User: The target is a DUF2007 domain-containing protein from Bacteroidota.

Target sequence: MQKDWVLIYTTTNNNSAQIVKSVLGSEGINAVVVNKRDSMNLHLNNASVELYVKSNDAIKAVNIINKNEL

Starting nanobody, numbered sequentially along the chain: QLQLVESGGGLVQPGGSLRLSCAASGFDIERHIMAWVRQPHGKGLEYIATILTAVGLAWYSDSVKGRFTISRDNAKNTLYLQMNSLKPEDTAMYYCAKTTFFGRSRLEIQYKGQGTQVTVSS

Modelled complex:
């Protein structure tokens, strides 16, 4: 991921990540989901589904996530 | 391998100041939400300061607001905590943490270091 993308949300459930992406999208925020649950490292302590937003959207994204209790 | 190494703790009198540092390796702090958390002896962890490192936006617990300042140097991959007007109740192990939101808007620690002890005593 390029350095202007910030990891803002993780989950073990891809459906949860897609919901968060959809909510952010409804507010005009482009979010990218990286599903690492498909890797051979699922048995480790790694987070498995990650959501990134652009740095410029990070403040708004954090507020939306918190406000909607996502 | 990810590593967070805290330093700068020590013994200080009430009203004094300390500056904590956290050297990160194995990841770029600029891509993550970073935090300082503390644990008083025999008690749970308390989030005290959080920073969105890419843009420098910070927020604080009520217990430290106005007295502590979180900052970072992304080029040095280092997180800082300036602690002023220290009180005996600030005595705790202080940890640097790599965090993210994890379900229900709750910040979760993905990694923390071994900590640095801060003791505020007259």
């Amino acid at each position: 991921m390029q350095k202007d993308w910030v990891l803002i949300y993780t989950t073990t459930n891809n459906n949860s990540a897609q919901i968060v992406k959809s909510v952010l999208g409804s507010e005009g925020i482009n979010a990218v989901v990286v599903n690492k649950r498909d890797s051979m490292n699922l048995h480790l302590n790694n987070a498995s589904v990650e959501l990134y937003v652009k740095s410029n959207d990070a403040i708004k994204a954090v507020n939306i996530i918190n406000k909607n209790e996502l | 391998q990810l590593q967070l190494v805290e330093s700068g703790g020590g013994l200080v009198q009430p009203g004094g100041s300390l500056r904590l540092s956290c050297a990160a390796s194995g990841f770029d702090i600029e891509r993550h939400i970073m935090a300082w958390v503390r644990q008083p002896h025999g008690k749970g962890l308390e989030y005290i300061a959080t920073i969105l490192t890419a843009v420098g936006l910070a927020w604080y617990s009520d217990s430290v607001k106005g007295r502590f300042t979180i900052s970072r140097d992304n080029a040095k991959n280092t997180l800082y905590l300036q602690m002023n007007s220290l009180k005996p109740e600030d005595t705790a192990m202080y940890y640097c943490a790599k965090t993210t939101f994890f379900g229900r808007s709750r910040l979760e620690i993905q990694y923390k270091g071994q900590g640095t002890q801060v003791t505020v005593s007259s």

All structures and effects here come from comparing computed models of the complex, and none is measured.

What happens on changing the binder's serine 105 to tryptophan?

Expert: Predicted affinity falls. In the parent, meaning the best design so far, Ser105 hydrogen-bonds to the backbone of target Ile65 and rests against Asn66. The mutant has no reliable modelled pose, so its contacts are unknown, but the bulky indole probably lacks room beside this target helix.

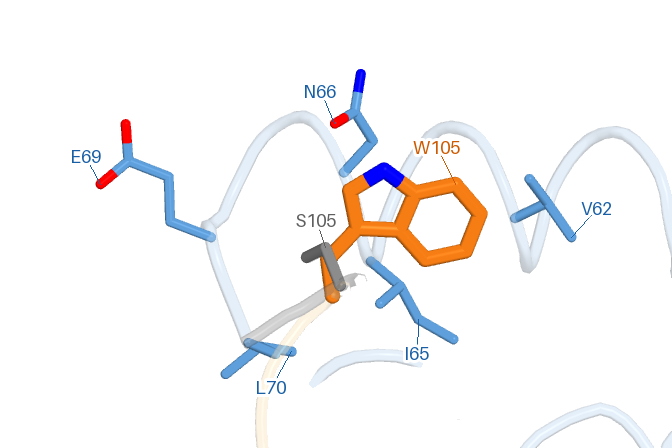
Serine 105 (gray) to tryptophan (orange), with target Ile65, Asn66, Glu69 and Leu70 in blue. Here and below, any dashes link polar atoms that lie close in one sampled model; only those that persist from model to model count as bonds in the text.

User: What about arginine 104 to asparagine?

Expert: This lowers predicted affinity too. The binder's Arg104 forms a salt bridge with target Glu69 and a backbone-to-backbone hydrogen bond with Leu70. The mutant cannot be placed with confidence. Asparagine is short and neutral, so losing the charge pair is a plausible cause.

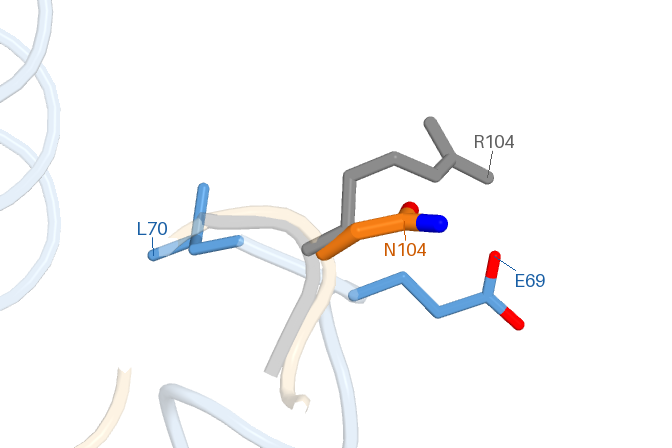
Arginine 104 to asparagine, beside target Glu69 and Leu70.

User: And arginine 31 to aspartate?

Expert: The mutant has lower predicted affinity. The parent's Arg31 lies against target Met1, and its backbone hydrogen-bonds to that of Leu7. With aspartate, the binding position becomes uncertain. That backbone bond does not itself require arginine, which points toward the shorter side chain or the reversed charge.

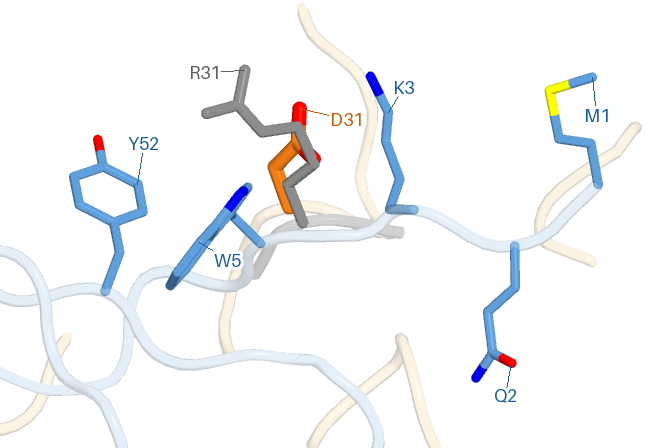
Arginine 31 to aspartate, near target Met1, Gln2, Lys3 and Trp5.

User: How does arginine 31 to glutamate compare?

Expert: Again predicted affinity falls below the parent's, and no dependable pose shows whether the contacts with target Met1 and Leu7 survive. Glutamate reaches farther than aspartate yet also loses, suggesting that negative charge is unwelcome here.

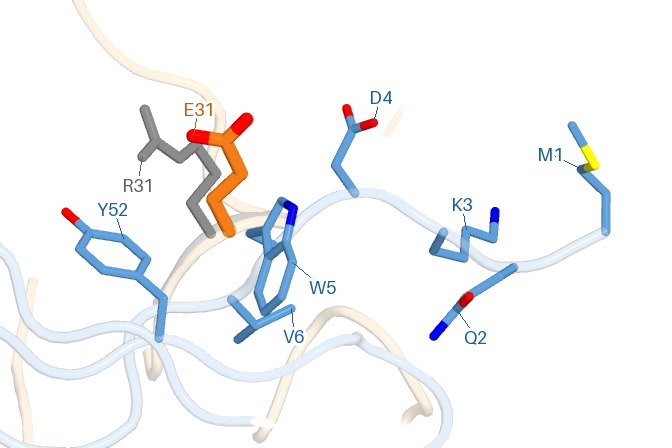
Arginine 31 to glutamate, near target Met1 through Val6.

User: What does serine 105 to glycine do?

Expert: Predicted affinity rises sharply, and this mutant becomes the parent. In place of serine's bond to target Ile65, the Gly105 backbone hydrogen-bonds to Asn66 and to the backbone of Leu70. Elsewhere, binder Trp59 gains contact with target Val62 and binder Thr100 with target Ile8, while binder Phe102 leaves target Thr12. Glycine has no side chain and allows unusual backbone angles, which may let the loop settle more closely on the target.

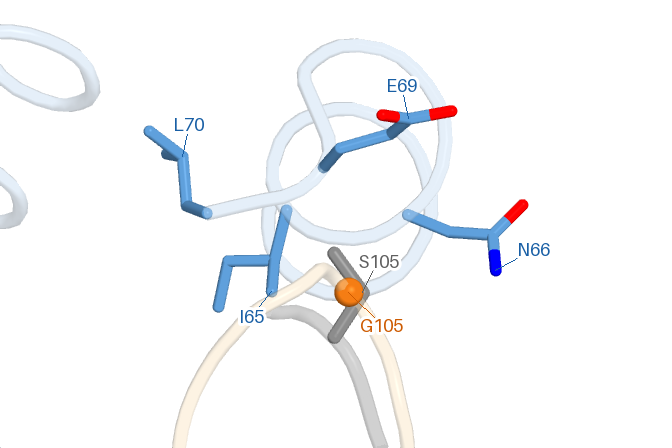
Serine 105 to glycine, with target Ile65, Asn66, Glu69 and Leu70.

User: What about threonine 100 to serine together with phenylalanine 101 to tyrosine?

Expert: The pair raises predicted affinity, and both changes carry forward. Binder Thr100 touches the target strand from Leu7 through Thr10; serine packs only against Tyr9 but keeps the hydrogen bond to Thr10. Binder Tyr101 preserves phenylalanine's backbone bonds to target Ile8 and Thr10 and its packing against Tyr9, Val62 and Ile65. It adds packing and a hydrogen bond with target Asn66, which loses its bond to binder Gly105. The new hydroxyl may suit the polar rim of this hydrophobic patch, though neither change can be credited alone.

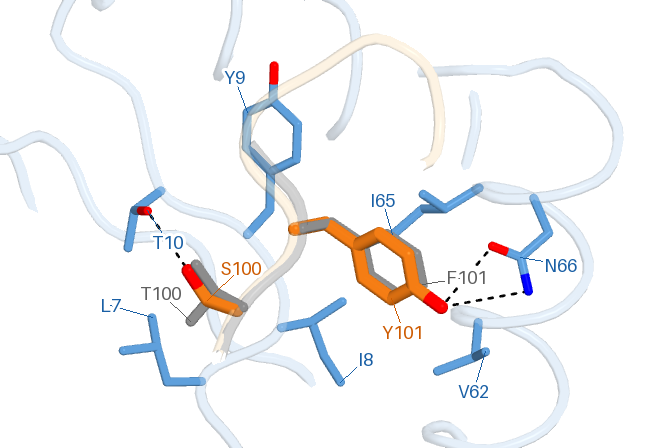
Threonine 100 to serine and phenylalanine 101 to tyrosine, with target Leu7 through Thr10, Val62, Ile65 and Asn66.

User: And leucine 57 to valine with glutamine 110 to aspartate?

Expert: Predicted affinity falls steeply. The parent's Leu57 rests on target Ile59, while its Gln110 only grazes target Leu7 and Thr10. The mutant's placement is unreliable. Valine may be too short to reach Ile59, or aspartate may bring an unfavorable charge near the strand; the effects cannot be separated.

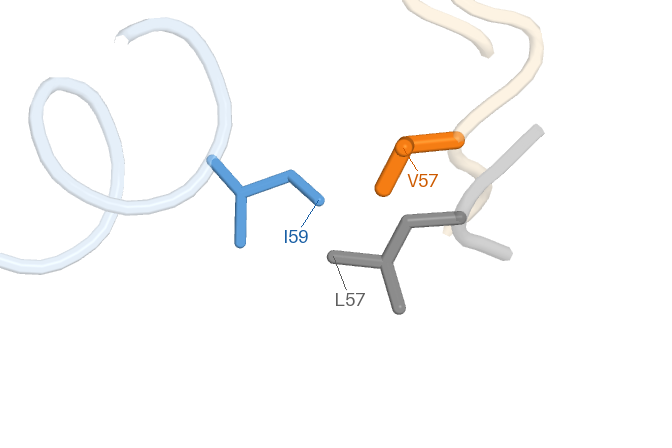
Leucine 57 to valine, beside target Ile59.

User: How does glycine 105 to leucine fare?

Expert: It brings a large fall in predicted affinity. Binder Gly105 shares a backbone hydrogen bond with target Leu70, and with leucine no convincing complex emerges. As with tryptophan, a bulky side chain probably obstructs the loop's close approach.

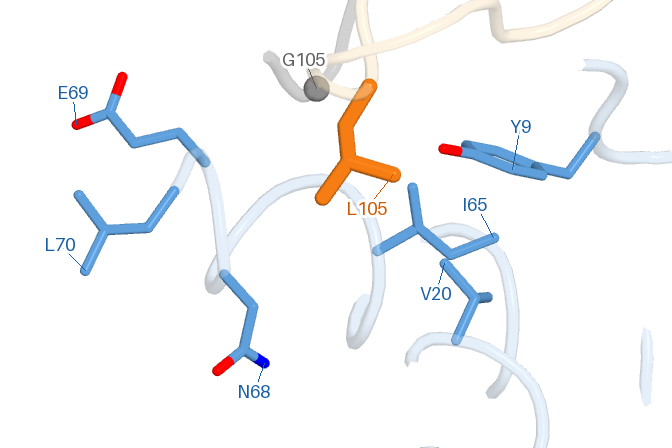
Glycine 105 to leucine, among target Tyr9, Ile65, Glu69 and Leu70.

User: What about leucine 52 to proline plus tyrosine 101 to phenylalanine?

Expert: Predicted affinity drops far below the parent's, and the pose is uncertain. Binder Leu52 covers Ala58, Ile59 and Val62 on the target helix. Proline could remove that packing and distort the backbone, while phenylalanine lacks the hydroxyl available to target Asn66. Earlier parents accommodate Phe101, so proline is the likelier cause, although this mutant does not isolate it.

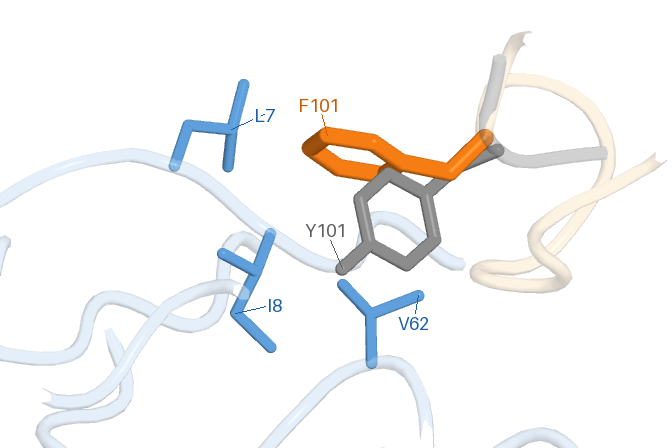
Tyrosine 101 to phenylalanine, with the parent overlaid on the mutant's pose near target Leu7, Ile8 and Val62.

User: What follows from arginine 104 to tyrosine and glycine 105 to lysine?

Expert: Together they cut predicted affinity sharply. Both parent residues hydrogen-bond through their backbones to target Leu70, and the mutant yields no trustworthy contacts to compare. Crowding by lysine would fit the other results at 105, but losing arginine may also contribute.

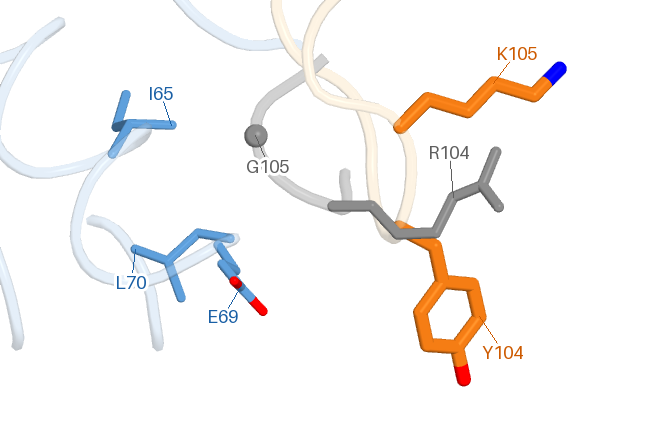
Arginine 104 to tyrosine and glycine 105 to lysine, by target Ile65, Glu69 and Leu70.

User: And arginine 31 to isoleucine?

Expert: Predicted affinity is essentially unchanged, so the parent keeps arginine. Either residue leans on target Lys3 and makes the backbone bond with Leu7, and in the mutant binder Asp28 also touches Lys3. A positive charge thus seems dispensable at 31, in keeping with the idea that the acidic replacements suffer from their negative charge.

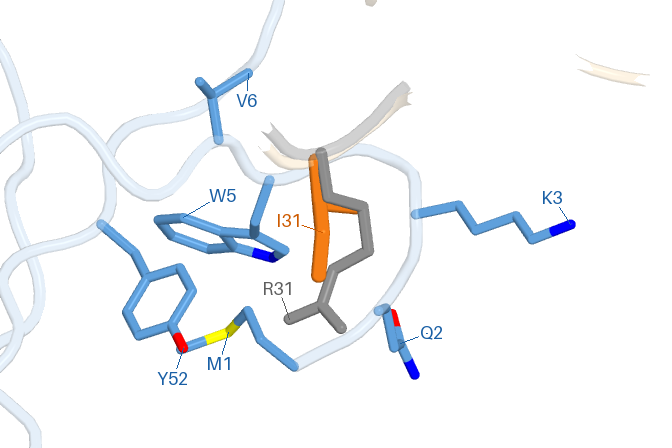
Arginine 31 to isoleucine, near target Met1, Lys3, Trp5 and Val6.

User: What does alanine 54 to phenylalanine do?

Expert: It lowers predicted affinity. Binder Ala54 only brushes target Val6 and Ser55, whereas phenylalanine packs against Asp4 and Ser55. Covering these polar residues with a hydrophobic ring may cost them favorable interactions with water, so more contact need not help.

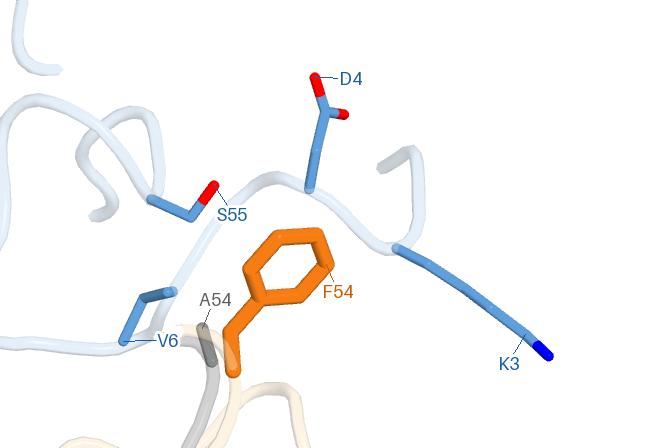
Alanine 54 to phenylalanine, with target Lys3, Asp4, Val6 and Ser55.

User: How about arginine 106 to glycine?

Expert: The fall in predicted affinity is large, and the mutant has no well-defined placement. Binder Arg106 makes only glancing contact with target Leu70, so the contacts do not explain this. A second glycine next to Gly105 might leave the loop too flexible.

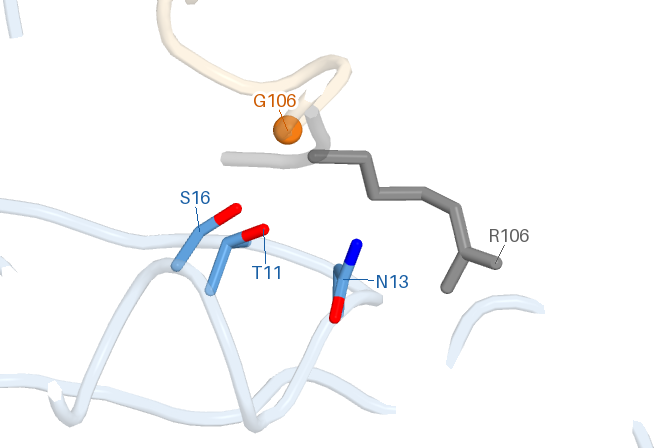
Arginine 106 to glycine, with the parent overlaid on the mutant's pose near target Thr11, Asn13 and Ser16.

User: And tryptophan 59 to valine?

Expert: Predicted affinity falls a long way. The binder's Trp59 packs against target Val62, while valine keeps no consistent contact with the target. The large indole apparently spans a gap to the helix that a small hydrophobic side chain cannot.

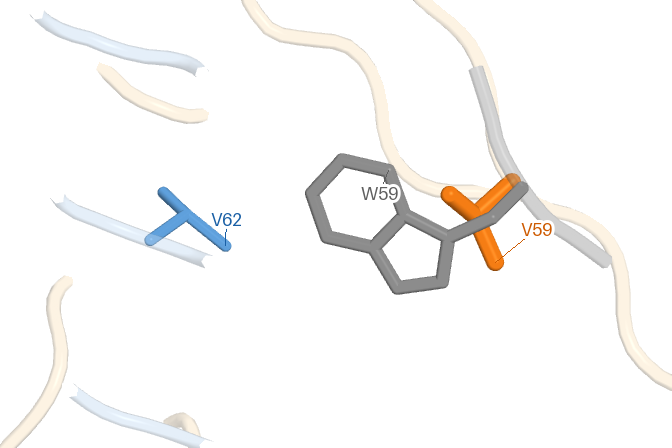
Tryptophan 59 to valine, with target Val62.

User: What about arginine 31 to lysine combined with tyrosine 101 to threonine?

Expert: This mutant has much lower predicted affinity and no credible pose. The parent's Arg31 contacts target Lys3 and Leu7, and its Tyr101 bridges target strand residue Tyr9 and helix residues Val62, Ile65 and Asn66. Lysine keeps the charge at a position that tolerates isoleucine, so loss of the aromatic ring is the stronger suspect, though unproven.

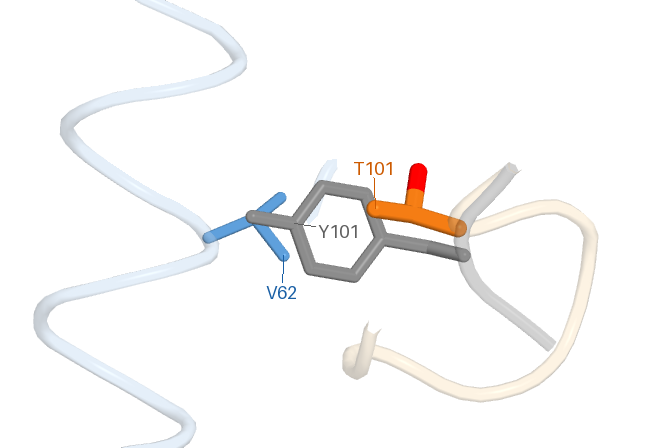
Tyrosine 101 to threonine, with the parent overlaid on the mutant's pose near target Val62.

User: How do serine 100 to tyrosine and glycine 105 to leucine fare together?

Expert: They reduce predicted affinity greatly. In the parent, Ser100 touches target Tyr9 and hydrogen-bonds to Thr10, while Gly105 bonds to target Leu70. The mutant's contacts cannot be read reliably. Leucine at 105 causes a large fall by itself, so this says little about tyrosine at 100.

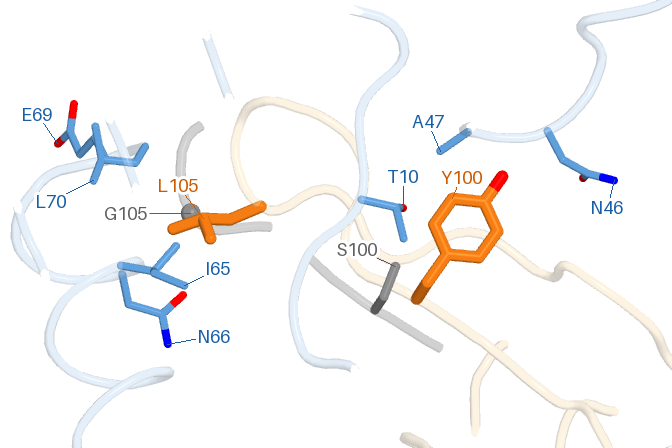
Serine 100 to tyrosine and glycine 105 to leucine, with target Thr10, Ile65, Asn66 and Leu70.

User: What happens with leucine 57 to tyrosine?

Expert: Predicted affinity rises, making this the new parent. Binder Tyr57 packs against target Ile59 just as leucine does. The broad ring may cover that hydrophobic side chain better, but with no new partner the contacts alone do not establish why.

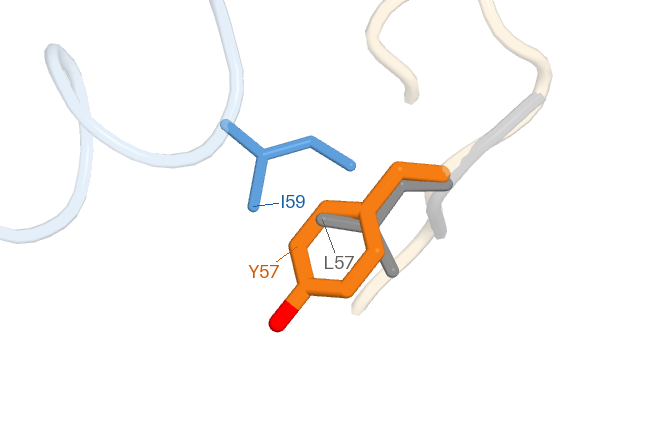
Leucine 57 to tyrosine, beside target Ile59.

User: And serine 100 to tyrosine on its own?

Expert: Predicted affinity falls, so serine stays. Binder Tyr100 rests against target Thr10 but gives up serine's hydrogen bond to it and the contact with Tyr9. Binder Gly103 gains a backbone hydrogen bond to target Tyr9, apparently too little to compensate. A short side chain seems to hold its hydroxyl at a better distance from the strand.

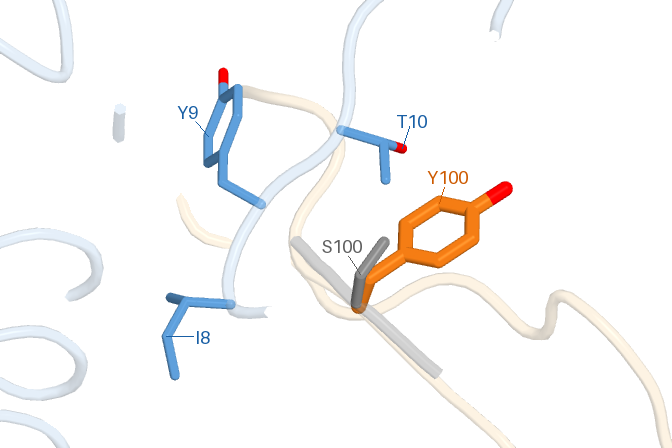
Serine 100 to tyrosine, along target Ile8, Tyr9 and Thr10.

User: Which design comes out best overall?

Expert: It combines serine 105 to glycine, threonine 100 to serine, phenylalanine 101 to tyrosine and leucine 57 to tyrosine. Its predicted affinity is far above that of the starting nanobody, and its interface is modelled with confidence.

Its sequence is: QLQLVESGGGLVQPGGSLRLSCAASGFDIERHIMAWVRQPHGKGLEYIATILTAVGYAWYSDSVKGRFTISRDNAKNTLYLQMNSLKPEDTAMYYCAKTSYFGRGRLEIQYKGQGTQVTVSS

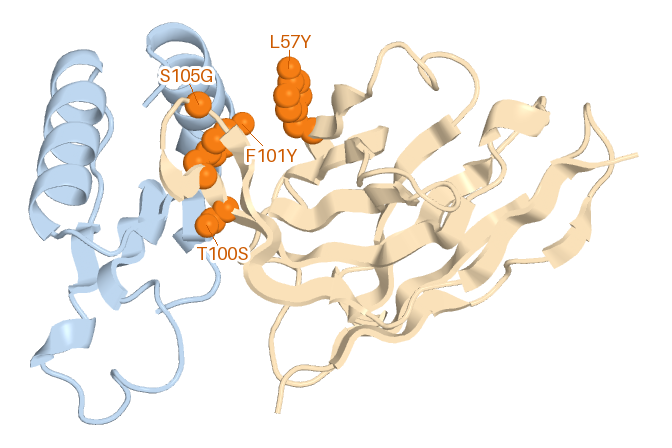
The whole final complex, with the target pale blue, the binder pale orange and side chains that differ from the start as orange spheres.

User: So what does this target want from a binder?

Expert: The predictions favor a binder that pairs with the target's strand and covers the neighboring helix. Along the strand, binder residues 31 and 101 supply backbone hydrogen bonds, while binder His32, Ile33 and Phe102 add packing. Position 100 suits a small residue that can hydrogen-bond to target Thr10. Position 101 appears to want an aromatic ring between strand and helix, with tyrosine also reaching target Asn66.

On the helix, target Ala58, Ile59 and Val62 favor hydrophobic or aromatic partners with enough reach, supplied by binder Leu52, Val55, Tyr57 and Trp59. At the target's end, Leu70 bonds to the backbones of binder Arg104 and Gly105, and the predictions favor keeping both, along with Arg106.

On the binder, they argue against bulk at 105, large rings at 54 or 100, negative charge at 31 and a small side chain at 59. Proline at 52 and valine at 57 are also suspect, though each appears only alongside another change.